# Mutating a minibinder against a helix-turn-helix regulator

The target is a helix-turn-helix transcriptional regulator from Rhizobiaceae.

Target sequence: MTLTMDIEYFIAWRKRQGLTQEQLAEKILVSLPTVKKWERKARKLPPYIGFLMACVEKGIEPVGKDAMIRVDD

Starting binder: SSPVEEARKVKEEVAALRKEKLSKKELERVRDEASRRYEEFIEKSKSPEERVEIDIIFHIIYTIINALLDKAEEEEAQ

Co-folded model of the target and the binder:
Amino acid sequence: MTLTMDIEYFIAWRKRQGLTQEQLAEKILVSLPTVKKWERKARKLPPYIGFLMACVEKGIEPVGKDAMIRVDD
Amino acid sequence: SSPVEEARKVKEEVAALRKEKLSKKELERVRDEASRRYEEFIEKSKSPEERVEIDIIFHIIYTIINALLDKAEEEEAQ
């Protein structure tokens, strides 16, 4: 049995947070195409999506943001 | 073994898929199986701390799967 969050609820929630799709993608560390595919129903929302939404609401940020280094040339 | 340890093993299994050439349909099966295992591990968890750790591990797992799906979808569109 699989329960999934209603996508219309997810979209309304994002808008209530005042976030564009791009801003949300940045906050939860997913690609912008992933958020777009979720919202147009081309890709299923992950089962832990409520955890990510709670993190966004509480302002939880990734550890070590200031320690990130570029490894590409 | 604990559900957190099992989740870490799933992460390693999925990370290893980066070396393979999987179709979109195969990756969708991997994702659906990961979702099923996620629910199993959450059900087996014994504390809020374990559930948070499982959520974090599976976010990493889905990040890998979605990157692979993006590549497979791009290749099939060409």

All structures and binding outcomes here are computed predictions, and none has been measured.

## Candidate 1: Arg31His, Ser35Tyr, Ile60Lys

Problem: On binder helix 2, Arg31 sits near the target's like-charged Lys44, and Ser35 grazes target Pro47. Ile60, on helix 3, makes no lasting contact. What does mutating all three do?

Solution: The candidate comes out ahead in the prediction, and all three mutations are kept. Tyr35 rests against target Thr2 and Pro47 and hydrogen-bonds to the Leu3 backbone. His31 only brushes target Arg43 and Lys44, while Lys60 stays unengaged. Added packing and reduced repulsion may both help.

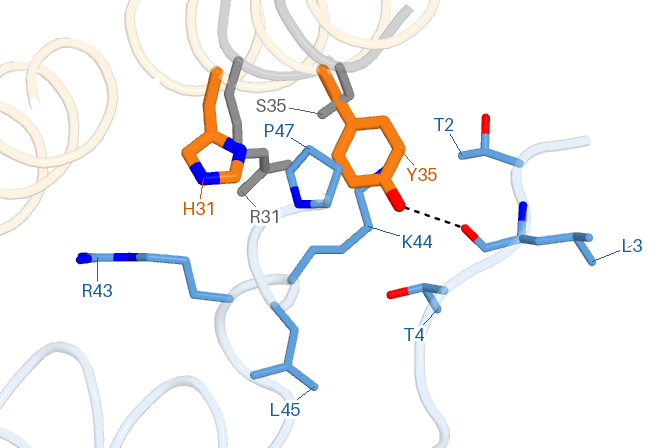
Ser35Tyr and Arg31His near target Thr2, Leu3, Lys44 and Pro47, with old side chains gray, new ones orange and target residues blue. In every panel, a dashed line is a polar contact in that particular model; only those that persist from model to model count as bonds in the text.

## Candidate 2: Glu39Asn, Phe58Tyr, Tyr62Trp

Problem: Glu39 on binder helix 2 touches target Thr2. On helix 3, Phe58 meets target Tyr48, and Tyr62 covers target Pro46, Pro47 and Tyr48. How do an amide and two different rings fare?

Solution: The prediction is about level, so the mutations are not kept. Both rings retain their partners, Asn39 leaves Thr2, and binder Asn66 stops packing against target Arg43. This patch seems to tolerate other aromatics.

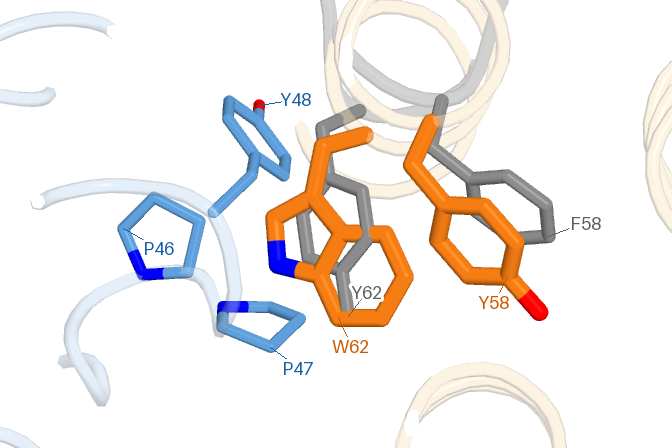
Tyr62Trp and Phe58Tyr beside target Pro46, Pro47 and Tyr48.

## Candidate 3: His59Ile, Tyr62Ile, Asp70Leu

Problem: On binder helix 3, His59 hydrogen-bonds to the target's Tyr48 and Ile28 backbone and touches its Leu52. Tyr62 covers target Pro46 through Tyr48, while Asp70 bonds with target Ser31, Lys37 and Arg43. What happens with aliphatic replacements?

Solution: By the model, binding is far less likely, and no reliable complex emerges. Losing polar bonds and a broad ring is a plausible cause, though the effects cannot be separated.

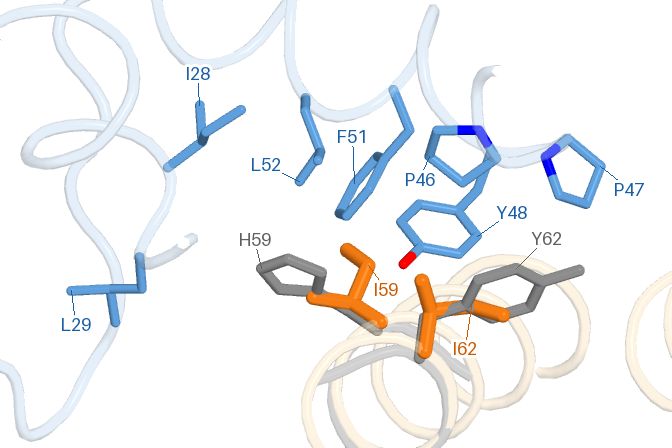
His59Ile and Tyr62Ile laid onto the earlier design's pose, near target Ile28, Pro47, Tyr48 and Leu52.

## Candidate 4: Tyr38Leu, Asp55Glu

Problem: Tyr38 on binder helix 2 lies against target Pro47 and Tyr48, and Asp55 on helix 3 against target Tyr48 and Phe51. What follows from shrinking the first and lengthening the second?

Solution: The pair comes out far behind in the prediction, with its placement uncertain. Leucine may cover too little surface, or glutamate may push its charge against the target's rings.

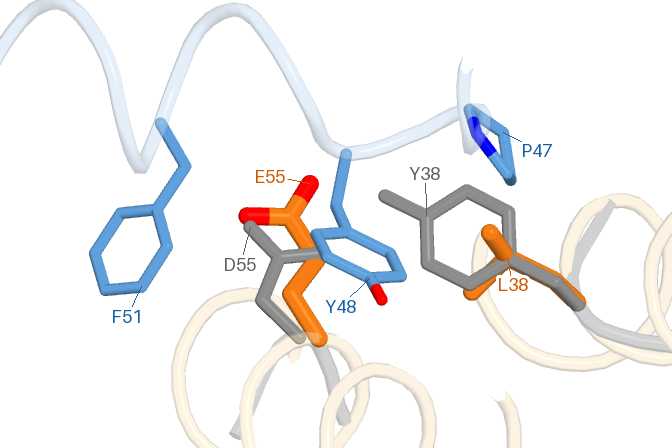
Tyr38Leu and Asp55Glu overlaid on the earlier design's pose, with target Pro47, Tyr48 and Phe51.

## Candidate 5: Thr63Trp, Asn66Ala

Problem: On binder helix 3, Thr63 skims target Leu29, while Asn66 touches and hydrogen-bonds to target Arg43. How does redistributing their bulk affect the design?

Solution: It is far less likely to bind, by the model, which cannot place it with confidence. Tryptophan may crowd the interface, and alanine cannot supply the side-chain hydrogen bond.

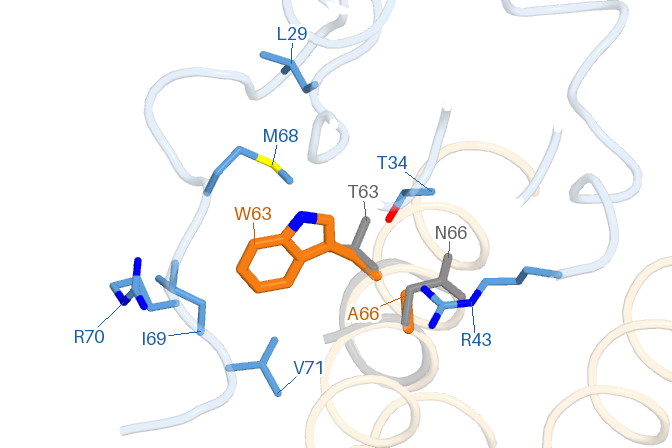
Thr63Trp and Asn66Ala with target Leu29, Thr34, Arg43 and Met68.

## Candidate 6: Leu69Val

Problem: Leu69 on binder helix 3 leans against target Arg43. How does a shorter hydrophobic side chain compare?

Solution: Valine comes out behind in the prediction and gives no dependable docking arrangement. Leucine's reach probably matters for meeting the arginine, and valine is also less favorable in helices.

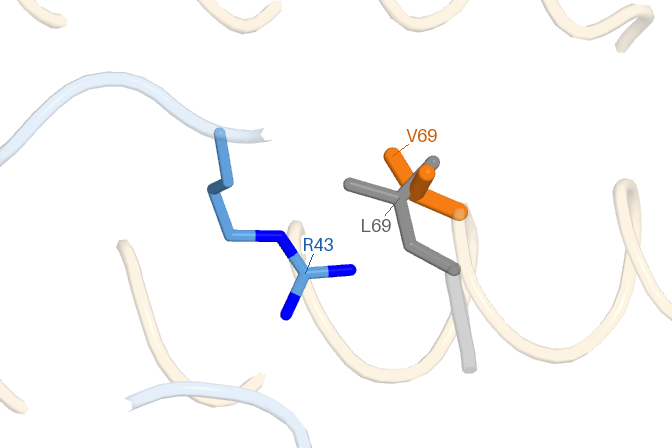
Leu69Val beside target Arg43.

## Candidate 7: Phe58Asn

Problem: Phe58 on binder helix 3 rests against target Tyr48. What does a small polar residue do here?

Solution: This lone mutation makes binding far less likely, by the model, and leaves the complex unresolved. Since tyrosine is tolerated here in candidate 2, the position appears to need an aromatic ring or similar bulk.

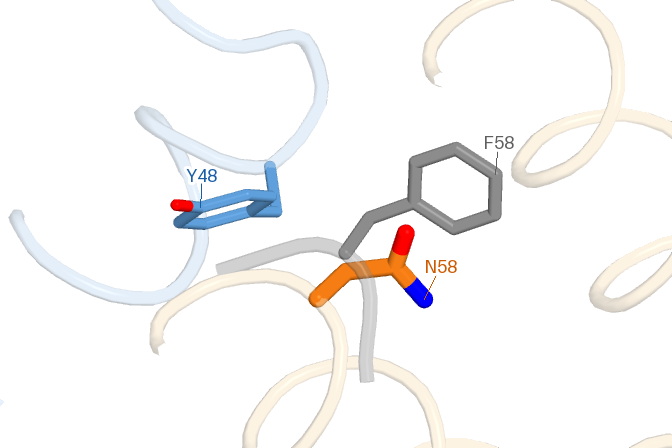
Phe58Asn beside target Tyr48.

## Candidate 8: Asp70Asn

Problem: Asp70 on binder helix 3 hydrogen-bonds to target Ser31 and forms salt bridges with target Lys37 and Arg43. What is the effect of a neutral amide of similar size?

Solution: It comes out far ahead in the prediction, giving the best design so far. Asn70 hydrogen-bonds to target Ser31, Thr34, Lys37 and Arg43, and binder Asn66 shifts its packing from Arg43 to Thr34. An amide both donates and accepts hydrogen bonds, which may suit this mix of hydroxyl and basic groups better than a carboxylate does.

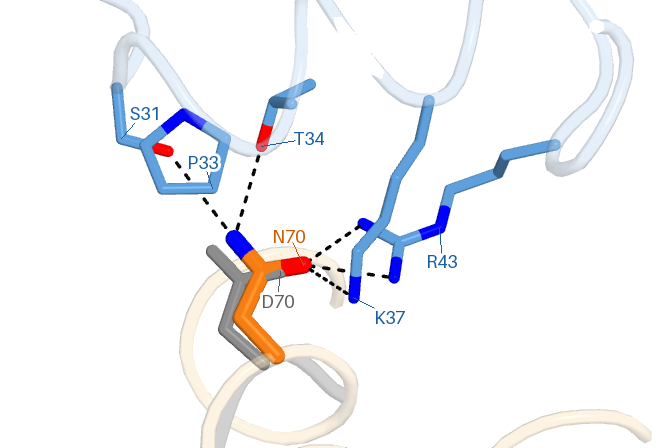
Asp70Asn among target Ser31, Thr34, Lys37 and Arg43.

## Candidate 9: Asn70Gln

Problem: Binder Asn70 hydrogen-bonds to target Ser31, Thr34, Lys37 and Arg43. What if its amide extends one carbon farther?

Solution: Glutamine falls far behind in the prediction, with no trustworthy placement. The functional group is unchanged, so the network probably depends on side-chain length.

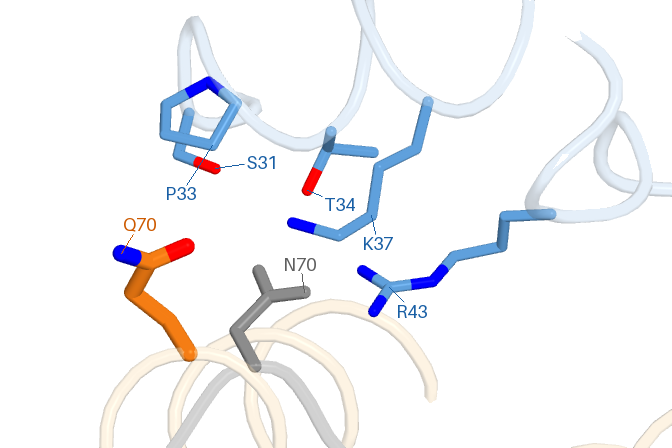
Asn70Gln with target Ser31, Thr34, Lys37 and Arg43.

## Candidate 10: Ile42Met, Ile56His, Lys71Arg

Problem: Ile56 on binder helix 3 touches target Phe51. Neither Ile42 on helix 2 nor Lys71 on helix 3 has a consistent target partner. How does this combination fare?

Solution: The model rates it far less likely to bind. His56 moves to target Val63, bonding to its backbone, and binder Val52 loses Phe51. Binder Arg71 bonds to the backbone of target Val71, which binder Arg18 and Ala67 also touch, while binder Thr63 meets target Met68. These contacts with the target's tail may come at the expense of Phe51 packing, but no single mutation can be blamed.

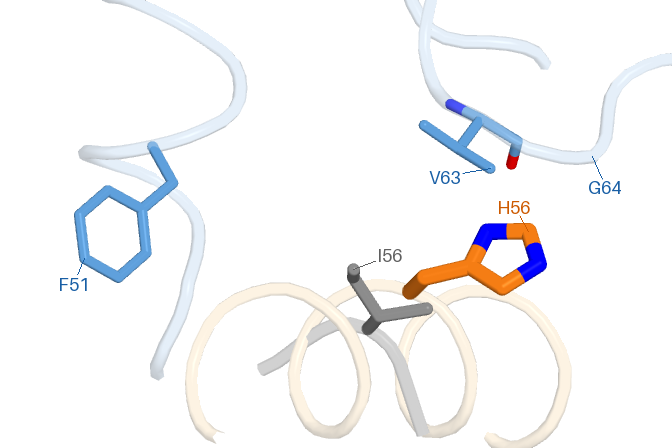
Ile56His near target Phe51, Val63 and Gly64.

## Candidate 11: Ile56Leu, Asn70His, Glu73His

Problem: Along binder helix 3, Ile56 meets target Phe51, Asn70 bonds to the cluster around target Thr34, and Glu73 forms salt bridges with target Lys37 and Arg43. What do a leucine and two histidines bring?

Solution: They come out far behind in the prediction, and the binding geometry is uncertain. Histidine may fit poorly at position 70, and at 73 it removes a complementary charge.

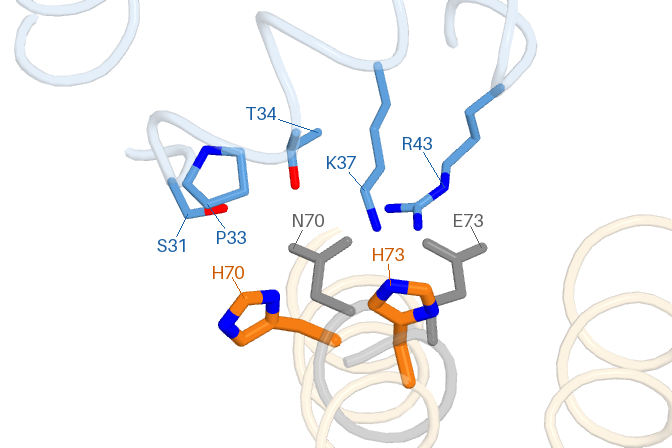
Asn70His and Glu73His laid onto the earlier design's pose, near target Ser31, Thr34, Lys37 and Arg43.

## Candidate 12: Tyr35Ser, Asn70Asp

Problem: Binder Tyr35 contacts the target's Pro47 and Leu3 backbone, and Asn70 bonds to target Ser31, Thr34, Lys37 and Arg43. What happens when both revert to their starting residues?

Solution: Binding becomes far less likely, by the model. Ser35 still touches Pro47 but lacks the backbone bond. Asp70 forms salt bridges with Lys37 and Arg43, as binder Asp32 does with target Lys44, while binder Asn66 loses Thr34. The charge pairs apparently cannot replace the lost hydrogen bonds and packing.

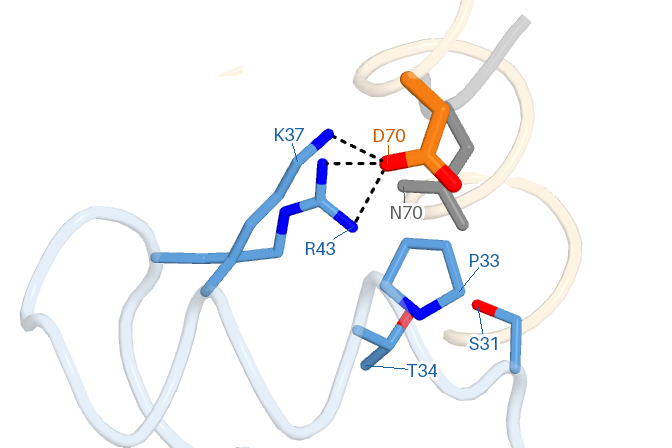
Asn70Asp among target Ser31, Thr34, Lys37 and Arg43.

## Candidate 13: Glu39Arg, Asn70Asp

Problem: Binder Glu39 lightly contacts target Thr2, and Asn70 sits in the polar cluster around target Thr34. How does a charge reversal at 39 combine with aspartate at 70?

Solution: The prediction puts this candidate far behind. Arg39 only grazes target Thr2 and Leu3. Asp70 regains its salt bridges but lacks the bonds to target Ser31 and Thr34, and binder Asn66 shifts back against target Arg43. Candidate 8 suggests that the reversion could explain much of the drop.

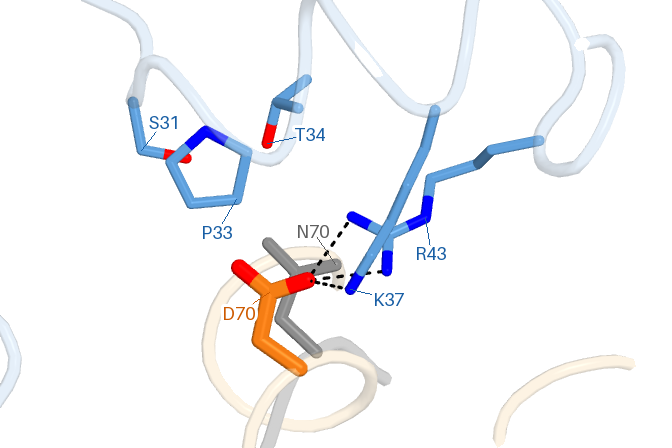
Asn70Asp beside target Ser31, Pro33, Thr34, Lys37 and Arg43.

## Candidate 14: His59Arg, Leu69Asp

Problem: Binder His59 nestles among target Ile28, Tyr48 and Leu52, and binder Leu69 lies along target Arg43. What do charged replacements do?

Solution: The design is far less likely to bind, by the model, and has no well-defined position on the target. Arginine may be too long for the largely nonpolar site, while aspartate may sacrifice leucine's packing.

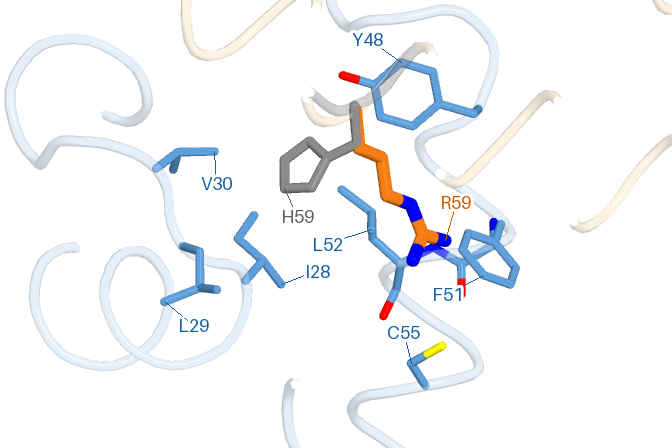
His59Arg overlaid on the earlier design's pose, among target Ile28, Tyr48, Phe51 and Leu52.

## Candidate 15: His59Met, Thr63Tyr, Asn70Asp

Problem: Binder His59 hydrogen-bonds to target Ile28 and Tyr48, Thr63 brushes target Leu29, and Asn70 engages the cluster around target Thr34. Where does this trio of mutations land?

Solution: It lands far behind in the prediction, without a convincing complex. Aspartate at 70 is already disfavored, so the result says little about the other mutations, although methionine cannot reproduce histidine's hydrogen bonds.

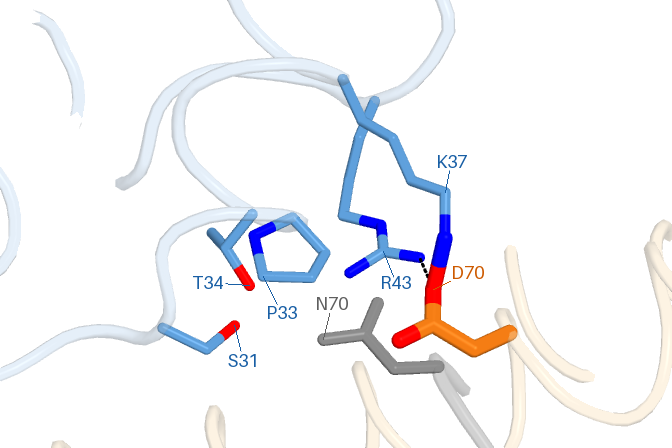
Asn70Asp near target Ser31, Thr34, Lys37 and Arg43.

## Candidate 16: Asp55Asn, Ile56His

Problem: On binder helix 3, Asp55 lies against target Tyr48 and Phe51, and Ile56 shares Phe51. What follows from changing these neighbors together?

Solution: The candidate comes out ahead in the prediction, and both mutations are kept. Asn55 retains its partners. His56 touches target Phe51, Pro62, Val63 and Gly64, hydrogen-bonding to the backbones of the last two. Binder Arg8 gains a salt bridge with target Asp66, and binder Glu53 meets target Lys65, though close to the like-charged Asp66.

Removing a charge beside the rings and adding backbone bonds may both contribute. His56 also appears in candidate 10, where it misses Phe51, so its value seems to depend on context.

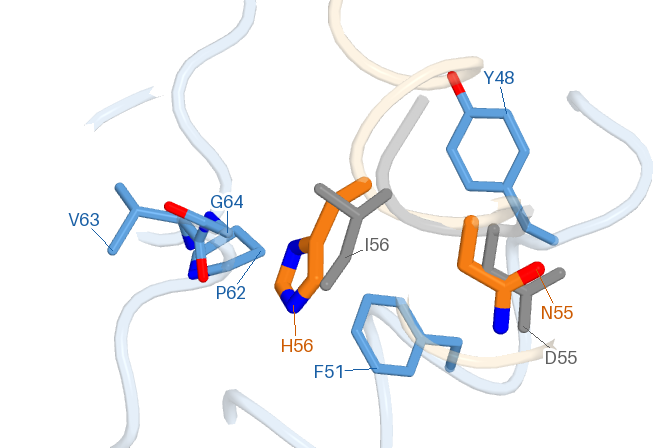
Ile56His and Asp55Asn with target Tyr48, Phe51, Pro62, Val63 and Gly64.

## Candidate 17: Glu39Phe, Asn55Met, Glu73Trp

Problem: Binder Glu39 now hydrogen-bonds to target Thr2, Asn55 touches target Tyr48 and Phe51, and Glu73 pairs with target Lys37 and Arg43. How do hydrophobic replacements compare?

Solution: By the model, this candidate is far less likely to bind, and no clear docking emerges. The lost salt bridges and hydrogen bond are plausible causes, but neither is tested alone.

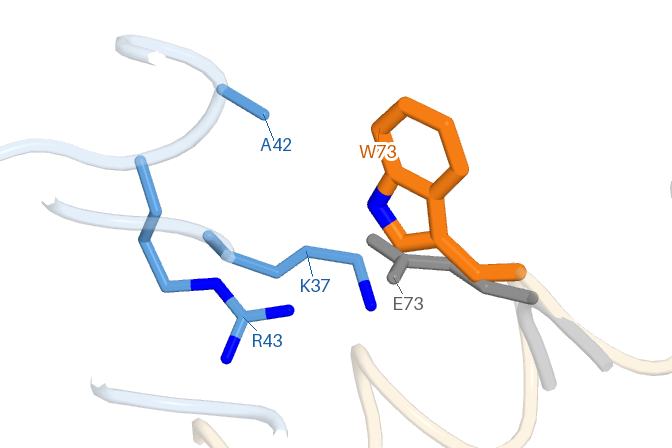
Glu73Trp beside target Lys37, Ala42 and Arg43.

## The final design and what the target wants

Candidate 16 is the overall best, far ahead of the start in the prediction and with a confidently modelled interface. It carries Arg31His, Ser35Tyr, Asp55Asn, Ile56His, Ile60Lys and Asp70Asn.

Final binder: SSPVEEARKVKEEVAALRKEKLSKKELERVHDEAYRRYEEFIEKSKSPEERVEINHIFHKIYTIINALLNKAEEEEAQ

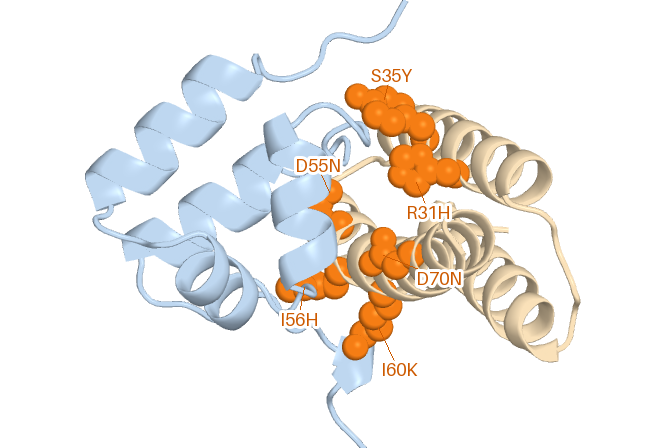
The final complex, with the target pale blue, the binder pale orange and side chains that differ from the start as orange spheres.

The predictions favor aromatic residues at binder positions 35, 38, 58 and 62, covering the target's Pro46 to Tyr48 stretch. Nearby, binder His59 supplies hydrogen bonds, while Val52, Asn55 and His56 gather around target Phe51, with His56 also bonding to the target backbone. Most of these preferences rest on contacts or combined mutations; only position 58 is tested alone.

At the target's Ser31, Thr34, Lys37 and Arg43 cluster, the clearest predicted preference is a short, neutral amide at binder position 70, supported by leucine at 69 and probably glutamate at 73. The predictions argue against aspartate or glutamine at 70, valine at 69 and a small polar residue at 58. Less directly, they disfavor replacing His59 or trading polar bonds for hydrophobic bulk.